Side-chain substitutions in a minibinder against a DUF2487 family protein

The starting design was a 66-residue minibinder that laid two helices against a DUF2487 family protein from Halalkalibacterium halodurans. All structures and binding effects described here were computed rather than measured, and may be mistaken.

Target sequence: MKWNTNDVDVYLQEQEYIDTAVLSLLPVSFAEDKKSRLEQFEFAYTLSNEVEKQFKGRIVQFPSFTYHVSEEQEQAVERLQVWLDDLNTLGMKHIFLITSDSNWKGYEKTCEENVELVWVPSVPLAHLDGQVKHKIIQDQLNQLIPIMTKKWQNR

Starting binder sequence: QESLKEEIKRIIEEIEELIEDAIEDIKGDGDDEEQEFNEYQLEYLKFNKDYFEKLLKEIEEEEKKQ

Predicted complex (target, then binder):
Amino acid sequence: MKWNTNDVDVYLQEQEYIDTAVLSLLPVSFAEDKKSRLEQFEFAYTLSNEVEKQFKGRIVQFPSFTYHVSEEQEQAVERLQVWLDDLNTLGMKHIFLITSDSNWKGYEKTCEENVELVWVPSVPLAHLDGQVKHKIIQDQLNQLIPIMTKKWQNR
Amino acid sequence: QESLKEEIKRIIEEIEELIEDAIEDIKGDGDDEEQEFNEYQLEYLKFNKDYFEKLLKEIEEEEKKQ
């Protein structure tokens, strides 16, 4: 499900079964790297939408966490922690952070045990044929599924 | 077209760095559940490396036909 007015009543009715949050970490840049940052933004966001569709009965896709690329990572982590604390209070047993920005790699060593950082590639989707785009997204989704389901099997 | 090849090469380089980091994480002393998750992540990275290397090869082969 998504965190919106259409779906929130389902969440309120089924809270004990909806125990997993998906949150994409999305960069914003207006500098020379604007195009590559848009590609990171769009691919991670698109793939997180597909993850939600795959697991509608267990996952809430929350609003994305956006950050300006000039923000120091320590400050971005502090802002993110406010969101994670609220997600934990909602009863989220698992929190998946989806990003194409490899600068987040160091955070996975310091994050809470129920928080998993998943790096995904930043494929430039805008110039691809629709069938090729769909296949790439499905191939990535098919590889993410066992990562997520394995975490659920571990209690 | 040339931009796409350079972006794919950059993605492959990123993946190679992430593979090295993931291998070091597996050598760490995490518990069994953390170890299994790290191994699935490494498999995902290796899949992506192969996937983008094949994509790059296909693009380069199409360019030779032109």
């Amino acid at each position: 499900m998504k965190w919106n007015t259409n779906d929130v009543d389902v969440y309120l009715q089924e809270q004990e079964y909806i125990d997993t949050a998906v949150l994409s970490l999305l960069p914003v840049s207006f500098a020379e790297d604007k195009k590559s940052r848009l590609e990171q933004f769009e691919f991670a966001y698109t793939l997180s939408n597909e993850v939600e569709k795959q697991f509608k009965g267990r996952i809430v896709q929350f609003p994305s966490f956006t950050y300006h690329v000039s923000e120091e990572q320590e400050q971005a982590v502090e802002r993110l922690q406010v969101w994670l604390d609220d997600l934990n209070t909602l009863g989220m047993k698992h929190i998946f952070l989806i990003t194409s920005d490899s600068n987040w790699k160091g955070y996975e060593k310091t994050c809470e045990e129920n928080v998993e950082l998943v790096w995904v590639p930043s494929v430039p989707l805008a110039h691809l044929d629709g069938q090729v785009k769909h296949k790439i997204i499905q191939d990535q989704l098919n590889q993410l599924i066992p990562i997520m389901t394995k975490k659920w099997q571990n209690r | 077209q040339e931009s796409l090849k350079e972006e794919i090469k950059r993605i492959i380089e990123e993946i190679e760095e992430l593979i090295e980091d993931a291998i070091e994480d597996i050598k760490g002393d995490g518990d069994d559940e953390e170890q299994e998750f790290n191994e699935y992540q490494l498999e995902y990275l290796k899949f992506n490396k192969d996937y983008f290397e094949k994509l790059l090869k296909e693009i380069e082969e199409e360019e030779k036909k032109q």

The binder's first helix covered target Ser102, Lys105, Trp119 and Pro124. Its second ran along the target strand from Glu116 to Val120 and the helix from Ile136 to Asn154. Each variant was compared with the reference, the best design up to that point.

The first variant was Glu33→Ala/Glu36→His, in the second helix. Binder Glu33 had rested on target Asn154, and Glu36 had formed a salt bridge with target Lys150. Against the target, this form was predicted to perform on a par with the reference, which was retained. Neither new residue kept a steady contact, suggesting that these interactions at the rim contributed little.

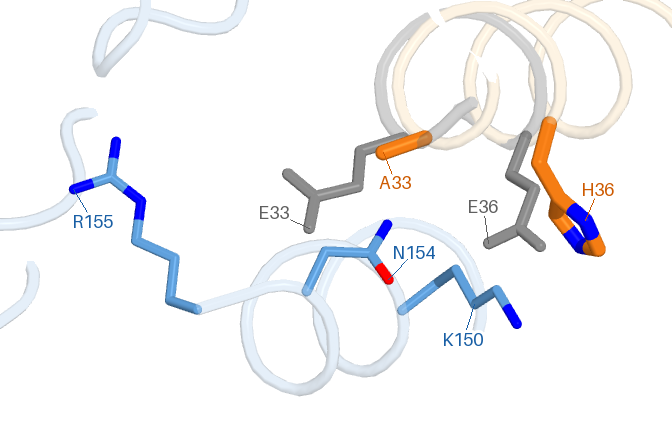
Glu33→Ala/Glu36→His near target Lys150, Asn154 and Arg155, with old side chains in gray, new ones in orange and target residues in blue. These views use one predicted model apiece and draw its polar contacts as dashes; the text goes by what most predictions agree on, which may be fewer bonds.

Leu18→His/Tyr40→Ala altered both helices. Binder Leu18 had lain against target Ser102, Lys105 and Trp119, and Tyr40 against target Lys150. In a word, the prediction was better, and the pair entered the reference. His18 kept all three neighbors and added a hydrogen bond to Ser102, while Ala40 only grazed target Ile147. A polar ring plausibly suited this partly polar patch, but the gain could not be assigned to either substitution alone.

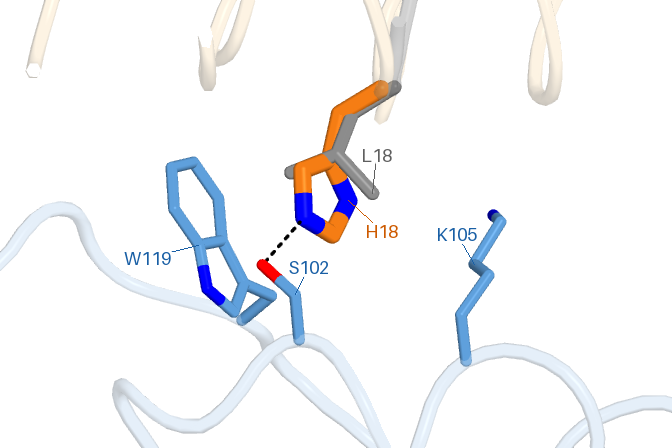
Leu18→His with target Ser102, Lys105 and Trp119.

Ala22→Glu/Glu34→Gln changed two binder residues that had no steady target contact. The pair left the modelled interaction essentially alone and was not kept. Glu22 formed a salt bridge with target Lys105 but also approached target Glu108, so attraction and repulsion may have cancelled. Gln34 merely brushed target Glu116 and Lys151.

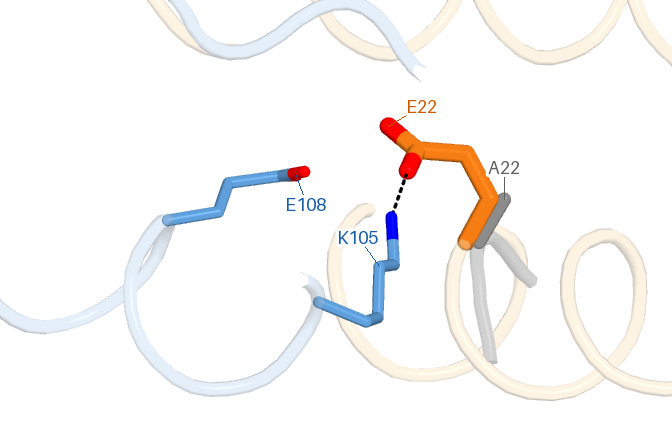
Ala22→Glu with target Lys105 and Glu108.

Gln41→Lys replaced a second-helix residue that hydrogen-bonded to the backbone of target Leu117. With lysine in place, the binder was expected to bind as before, and glutamine stayed. Lys41 preserved the bond and added a salt bridge to target Glu108. Such pairs often yield little, because both charges must shed water to meet.

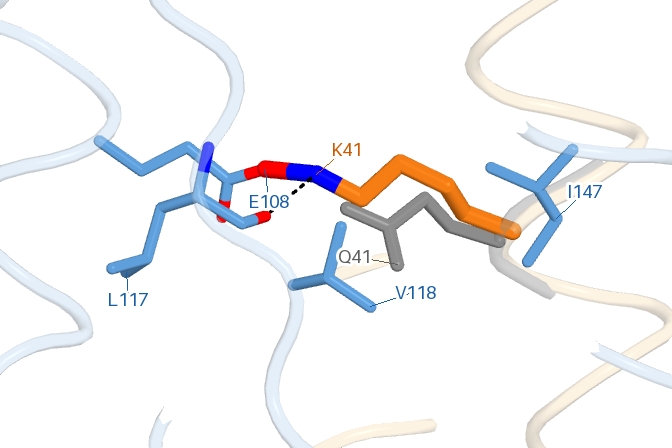
Gln41→Lys with target Glu108, Leu117, Val118 and Ile147.

Phe37→Val concerned a second-helix ring that lay against target Glu116, Ile147 and Lys151. The valine form was predicted to perform far better and became the reference. Val37 touched target Glu116, Lys150 and Lys151, while binder Gln41 gained a hydrogen bond to Glu116 and a contact with Ile147. The smaller side chain probably let the helix seat more comfortably. Farther along, binder Tyr51 lost its hydrogen bond to target Asp139.

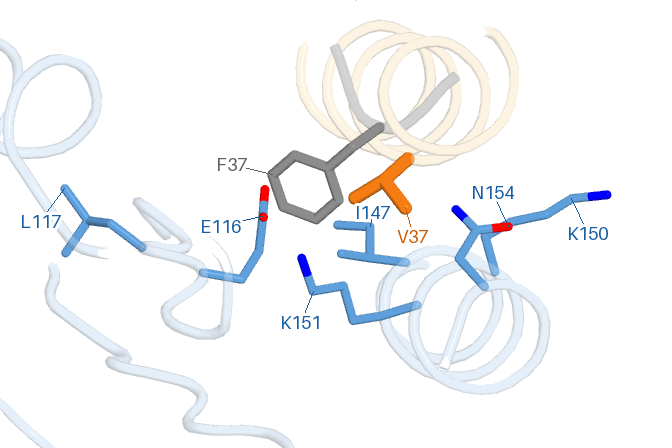
Phe37→Val with target Glu116, Leu117, Ile147, Lys150, Lys151 and Asn154.

In Gln41→Phe/Phe47→Gln, two second-helix residues traded identities. Binder Gln41 had bonded to target Glu116 and Leu117 and touched Ile147, and Phe47 had leaned on target Gln143. The computed effect was best summed up as neutral, and the reference stood. Phe41 retained only the Ile147 contact, and Gln47 scarcely reached Gln143. New packing elsewhere, including binder Ile11 against target Pro121 and Val123, may have offset the losses.

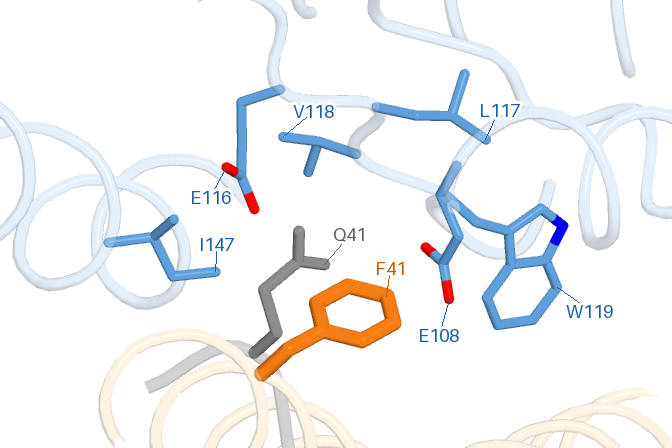
Gln41→Phe with target Glu108, Glu116, Leu117, Val118, Trp119 and Ile147.

Arg10→Lys/Glu14→Phe lay in the first helix, where binder Arg10 had skimmed target Ser36 and Glu14 had rested on target Trp119. The pair greatly weakened the predicted interaction and was discarded. Lys10 made no steady contact, whereas Phe14 spread across target Ser102, Lys105 and Trp119. Binder Ile15 lost target Pro121, and Val37 lost target Glu116. The ring may have displaced the binder, although its effect was not tested separately.

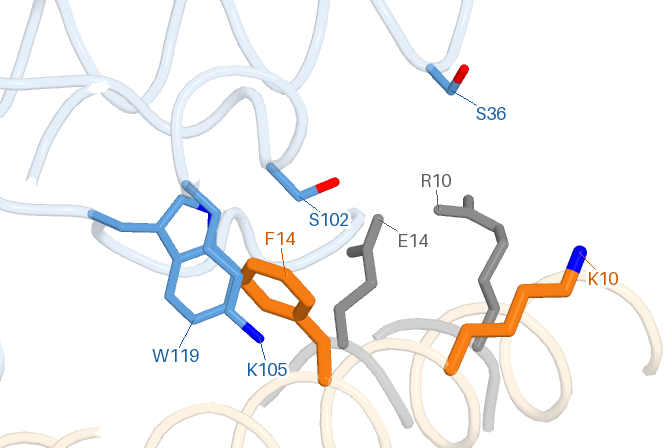
Arg10→Lys/Glu14→Phe with target Ser36, Ser102, Lys105 and Trp119.

Glu33→Lys reversed the charge of a binder residue that touched target Asn154 and shared a backbone hydrogen bond with it. Binding was predicted to be about as tight as before, and glutamate remained. Lys33 made the same contacts, as might be expected of a bond that did not depend on side-chain charge.

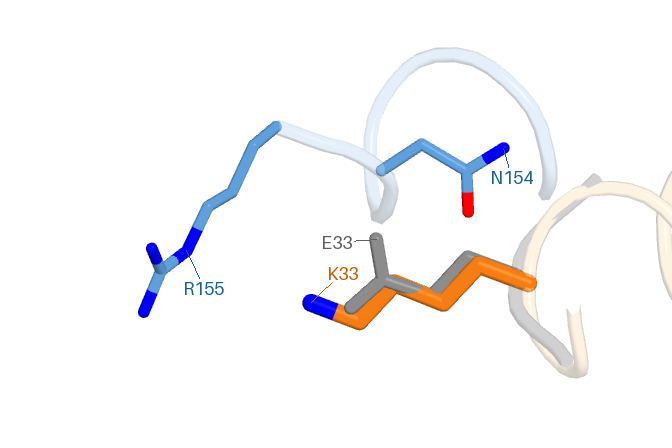
Glu33→Lys with target Asn154 and Arg155.

Glu34→His/Glu36→Gln removed two acids from the start of the second helix. Both had lightly touched target Asn154, and binder Glu36 had also grazed target Lys150 and Gln153. This form matched the reference in the predictions and was set aside. His34 found no steady partner, and Gln36 hydrogen-bonded to Asn154, apparently too peripheral a gain to matter.

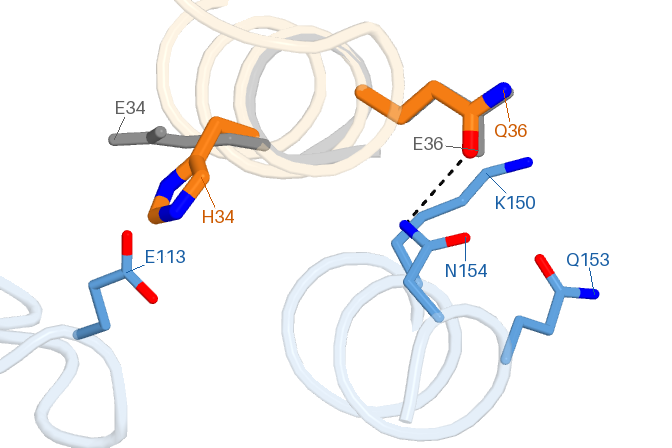
Glu34→His/Glu36→Gln with target Glu113, Lys150, Gln153 and Asn154.

Tyr44→Leu fell at the center of the second helix. The tyrosine had contacted target Val118, Val120, Gln140, Gln143, Leu144 and Ile147, with a hydrogen bond to Gln140. The computed verdict was better, and leucine was carried forward. Leu44 touched only Val120, Gln143 and Ile147. This largely nonpolar groove seemed to reward a compact aliphatic fit over the longer reach of a ring.

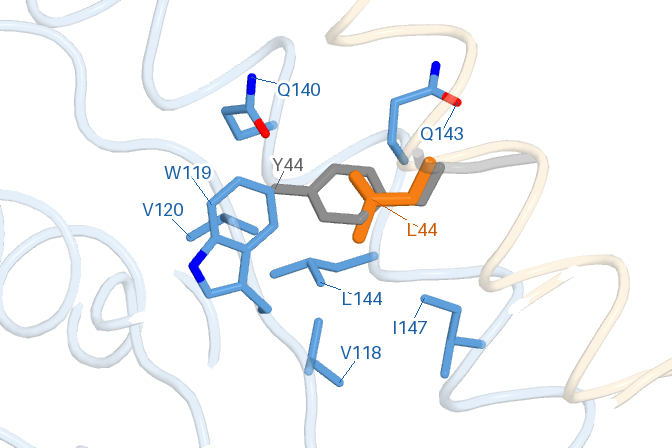
Tyr44→Leu with target Val118, Trp119, Val120, Gln140, Gln143, Leu144 and Ile147.

Leu44→Gly removed the binder side chain that now sat against target Val120, Gln143 and Ile147. It sharply weakened the modelled interaction, so leucine was retained. Gly44 hardly met Gln143, binder Ala40 lost target Pro146, and Phe47 lost target Asp139. Glycine presumably left the groove empty and may also have destabilized the helix.

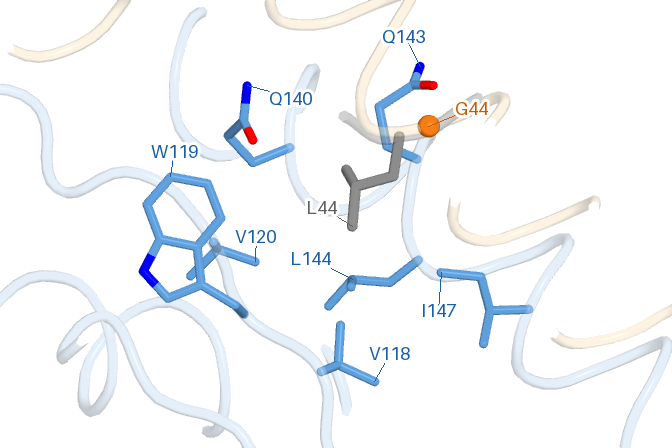
Leu44→Gly with target Val118, Trp119, Val120, Gln140, Gln143, Leu144 and Ile147.

Val37→Gln/Leu45→Ile changed two more second-helix residues. Binder Val37 had contacted target Glu116, Lys150 and Lys151, and Leu45 had lain on target Trp119. Carrying both, the binder was predicted to bind far more loosely, and neither was adopted. Gln37 hydrogen-bonded to Glu116 but lost Lys150, Ile45 had no steady contact, and binder Ala40 left target Pro146 and Ile147. Lost nonpolar packing was the likely cause, and either substitution could have been responsible.

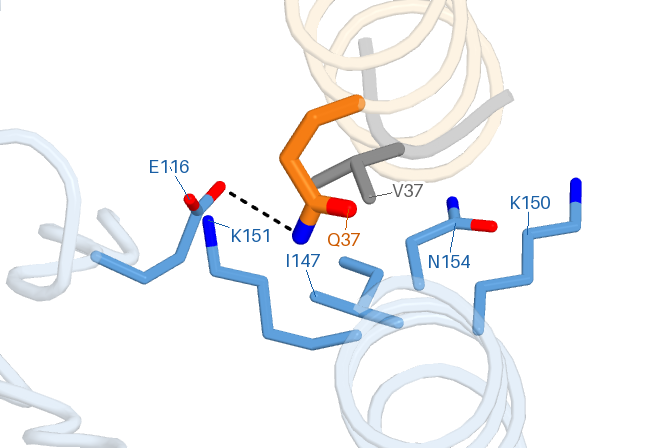
Val37→Gln with target Glu116, Ile147, Lys150, Lys151 and Asn154.

Glu7→Arg reversed a first-helix charge that sat near target Glu39, on a side chain that also touched target Pro124. The arginine form performed about as well as the reference in the calculations and was not kept. Arg7 formed a salt bridge with Glu39 but left Pro124 and approached target Lys35, perhaps trading one repulsion for another.

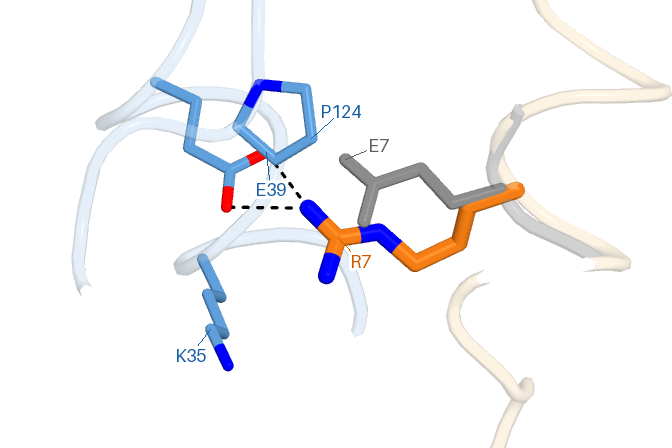
Glu7→Arg with target Lys35, Glu39 and Pro124.

Glu17→His/Leu44→Phe combined a binder position that just reached target Lys105 with the one against target Val120, Gln143 and Ile147. The prediction came out worse, and the reference held. His17 remained marginal, while Phe44 added target Val118 and Leu144 and binder Ala40 lost target Pro146. Given the tyrosine result, aromatic bulk in the groove was the likelier cause, though it was not isolated here.

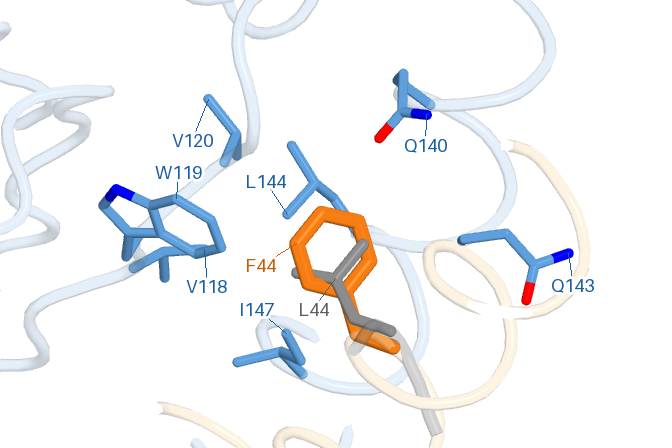
Leu44→Phe with target Val118, Trp119, Val120, Gln140, Gln143, Leu144 and Ile147.

Glu33→Lys was then tried on the reference containing Leu44, with binder Glu33 still resting on target Asn154. It again left the predicted interaction unchanged and was not adopted. The packing and backbone bond both persisted, further suggesting indifference to charge there.

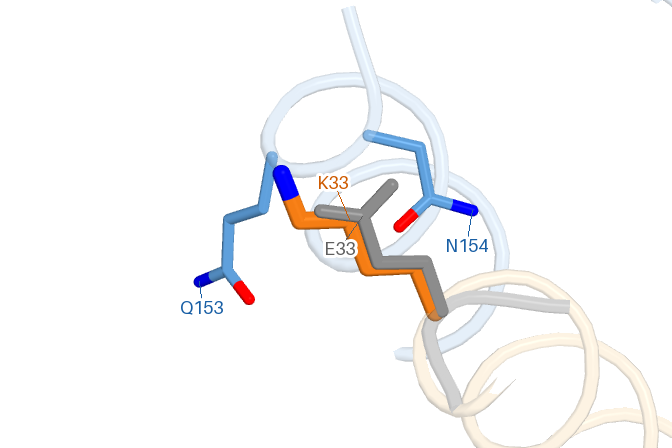
Glu33→Lys with target Gln153 and Asn154.

Glu7→Gln/Glu34→Gln neutralized two binder acids that faced like charges. Glu7 lay near target Glu39 and touched Pro124, and Glu34 lay near target Glu113. With both substitutions, the binder was expected to bind more tightly, and this variant became the reference. Gln7 hydrogen-bonded to Glu39, and Gln34 to target Glu116 and Lys151. The amides probably relieved repulsion without introducing new charge. Their shares remained uncertain, since Gln34 had earlier appeared in a neutral pair on a different reference.

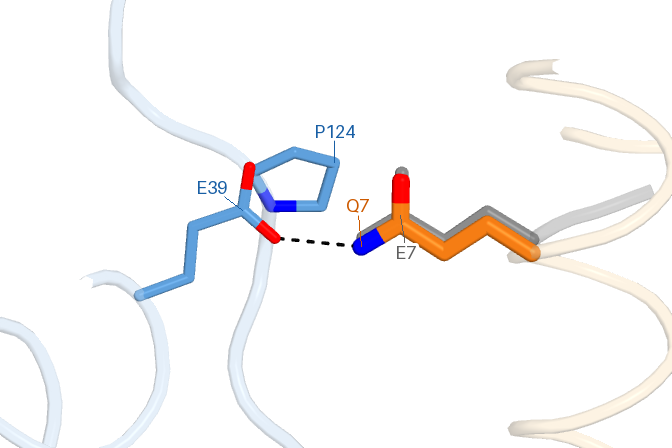
Glu7→Gln with target Glu39 and Pro124.

That variant was the best overall. It carried Glu7→Gln/Leu18→His/Glu34→Gln/Phe37→Val/Tyr40→Ala/Tyr44→Leu and was predicted to bind far better than the start, with a confidently modelled interface.

Final binder sequence: QESLKEQIKRIIEEIEEHIEDAIEDIKGDGDDEQQEVNEAQLELLKFNKDYFEKLLKEIEEEEKKQ

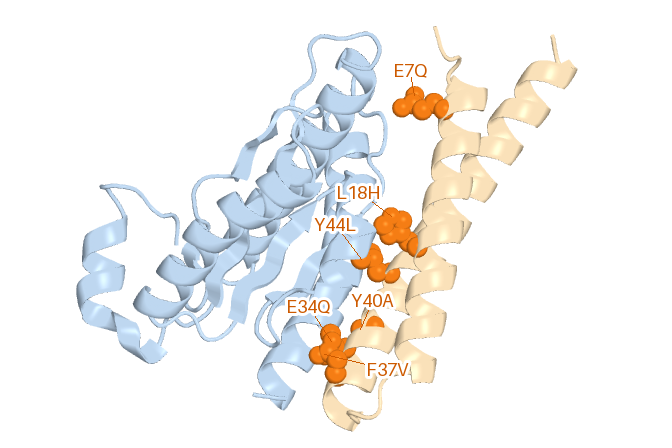
The final complex, with the target in pale blue, the binder in pale orange and side chains differing from the start as orange spheres.

The predictions favored compact nonpolar side chains along the binder's second helix. The clearest cases were valine at 37, beside target Glu116, Lys150 and Lys151, and leucine at 44, against target Val120, Gln143 and Ile147. Target Trp119 stayed covered by binder Glu14, Ile15, His18 and Leu45, and target Pro121 and Val123 by binder Phe52. With evidence only from pairs, the predictions also favored histidine at 18 with alanine at 40, and glutamines at 7 and 34 facing the target's acids.

They disfavored aromatic rings at binder positions 37 and 44, glycine at 44, and the pairs Lys10/Phe14 and Gln37/Ile45. New salt bridges brought no evident gain, and binder positions 33, 36 and 41 tolerated change. Against this target, predicted binding appeared to depend more on how side chains fitted than on how many residues they touched.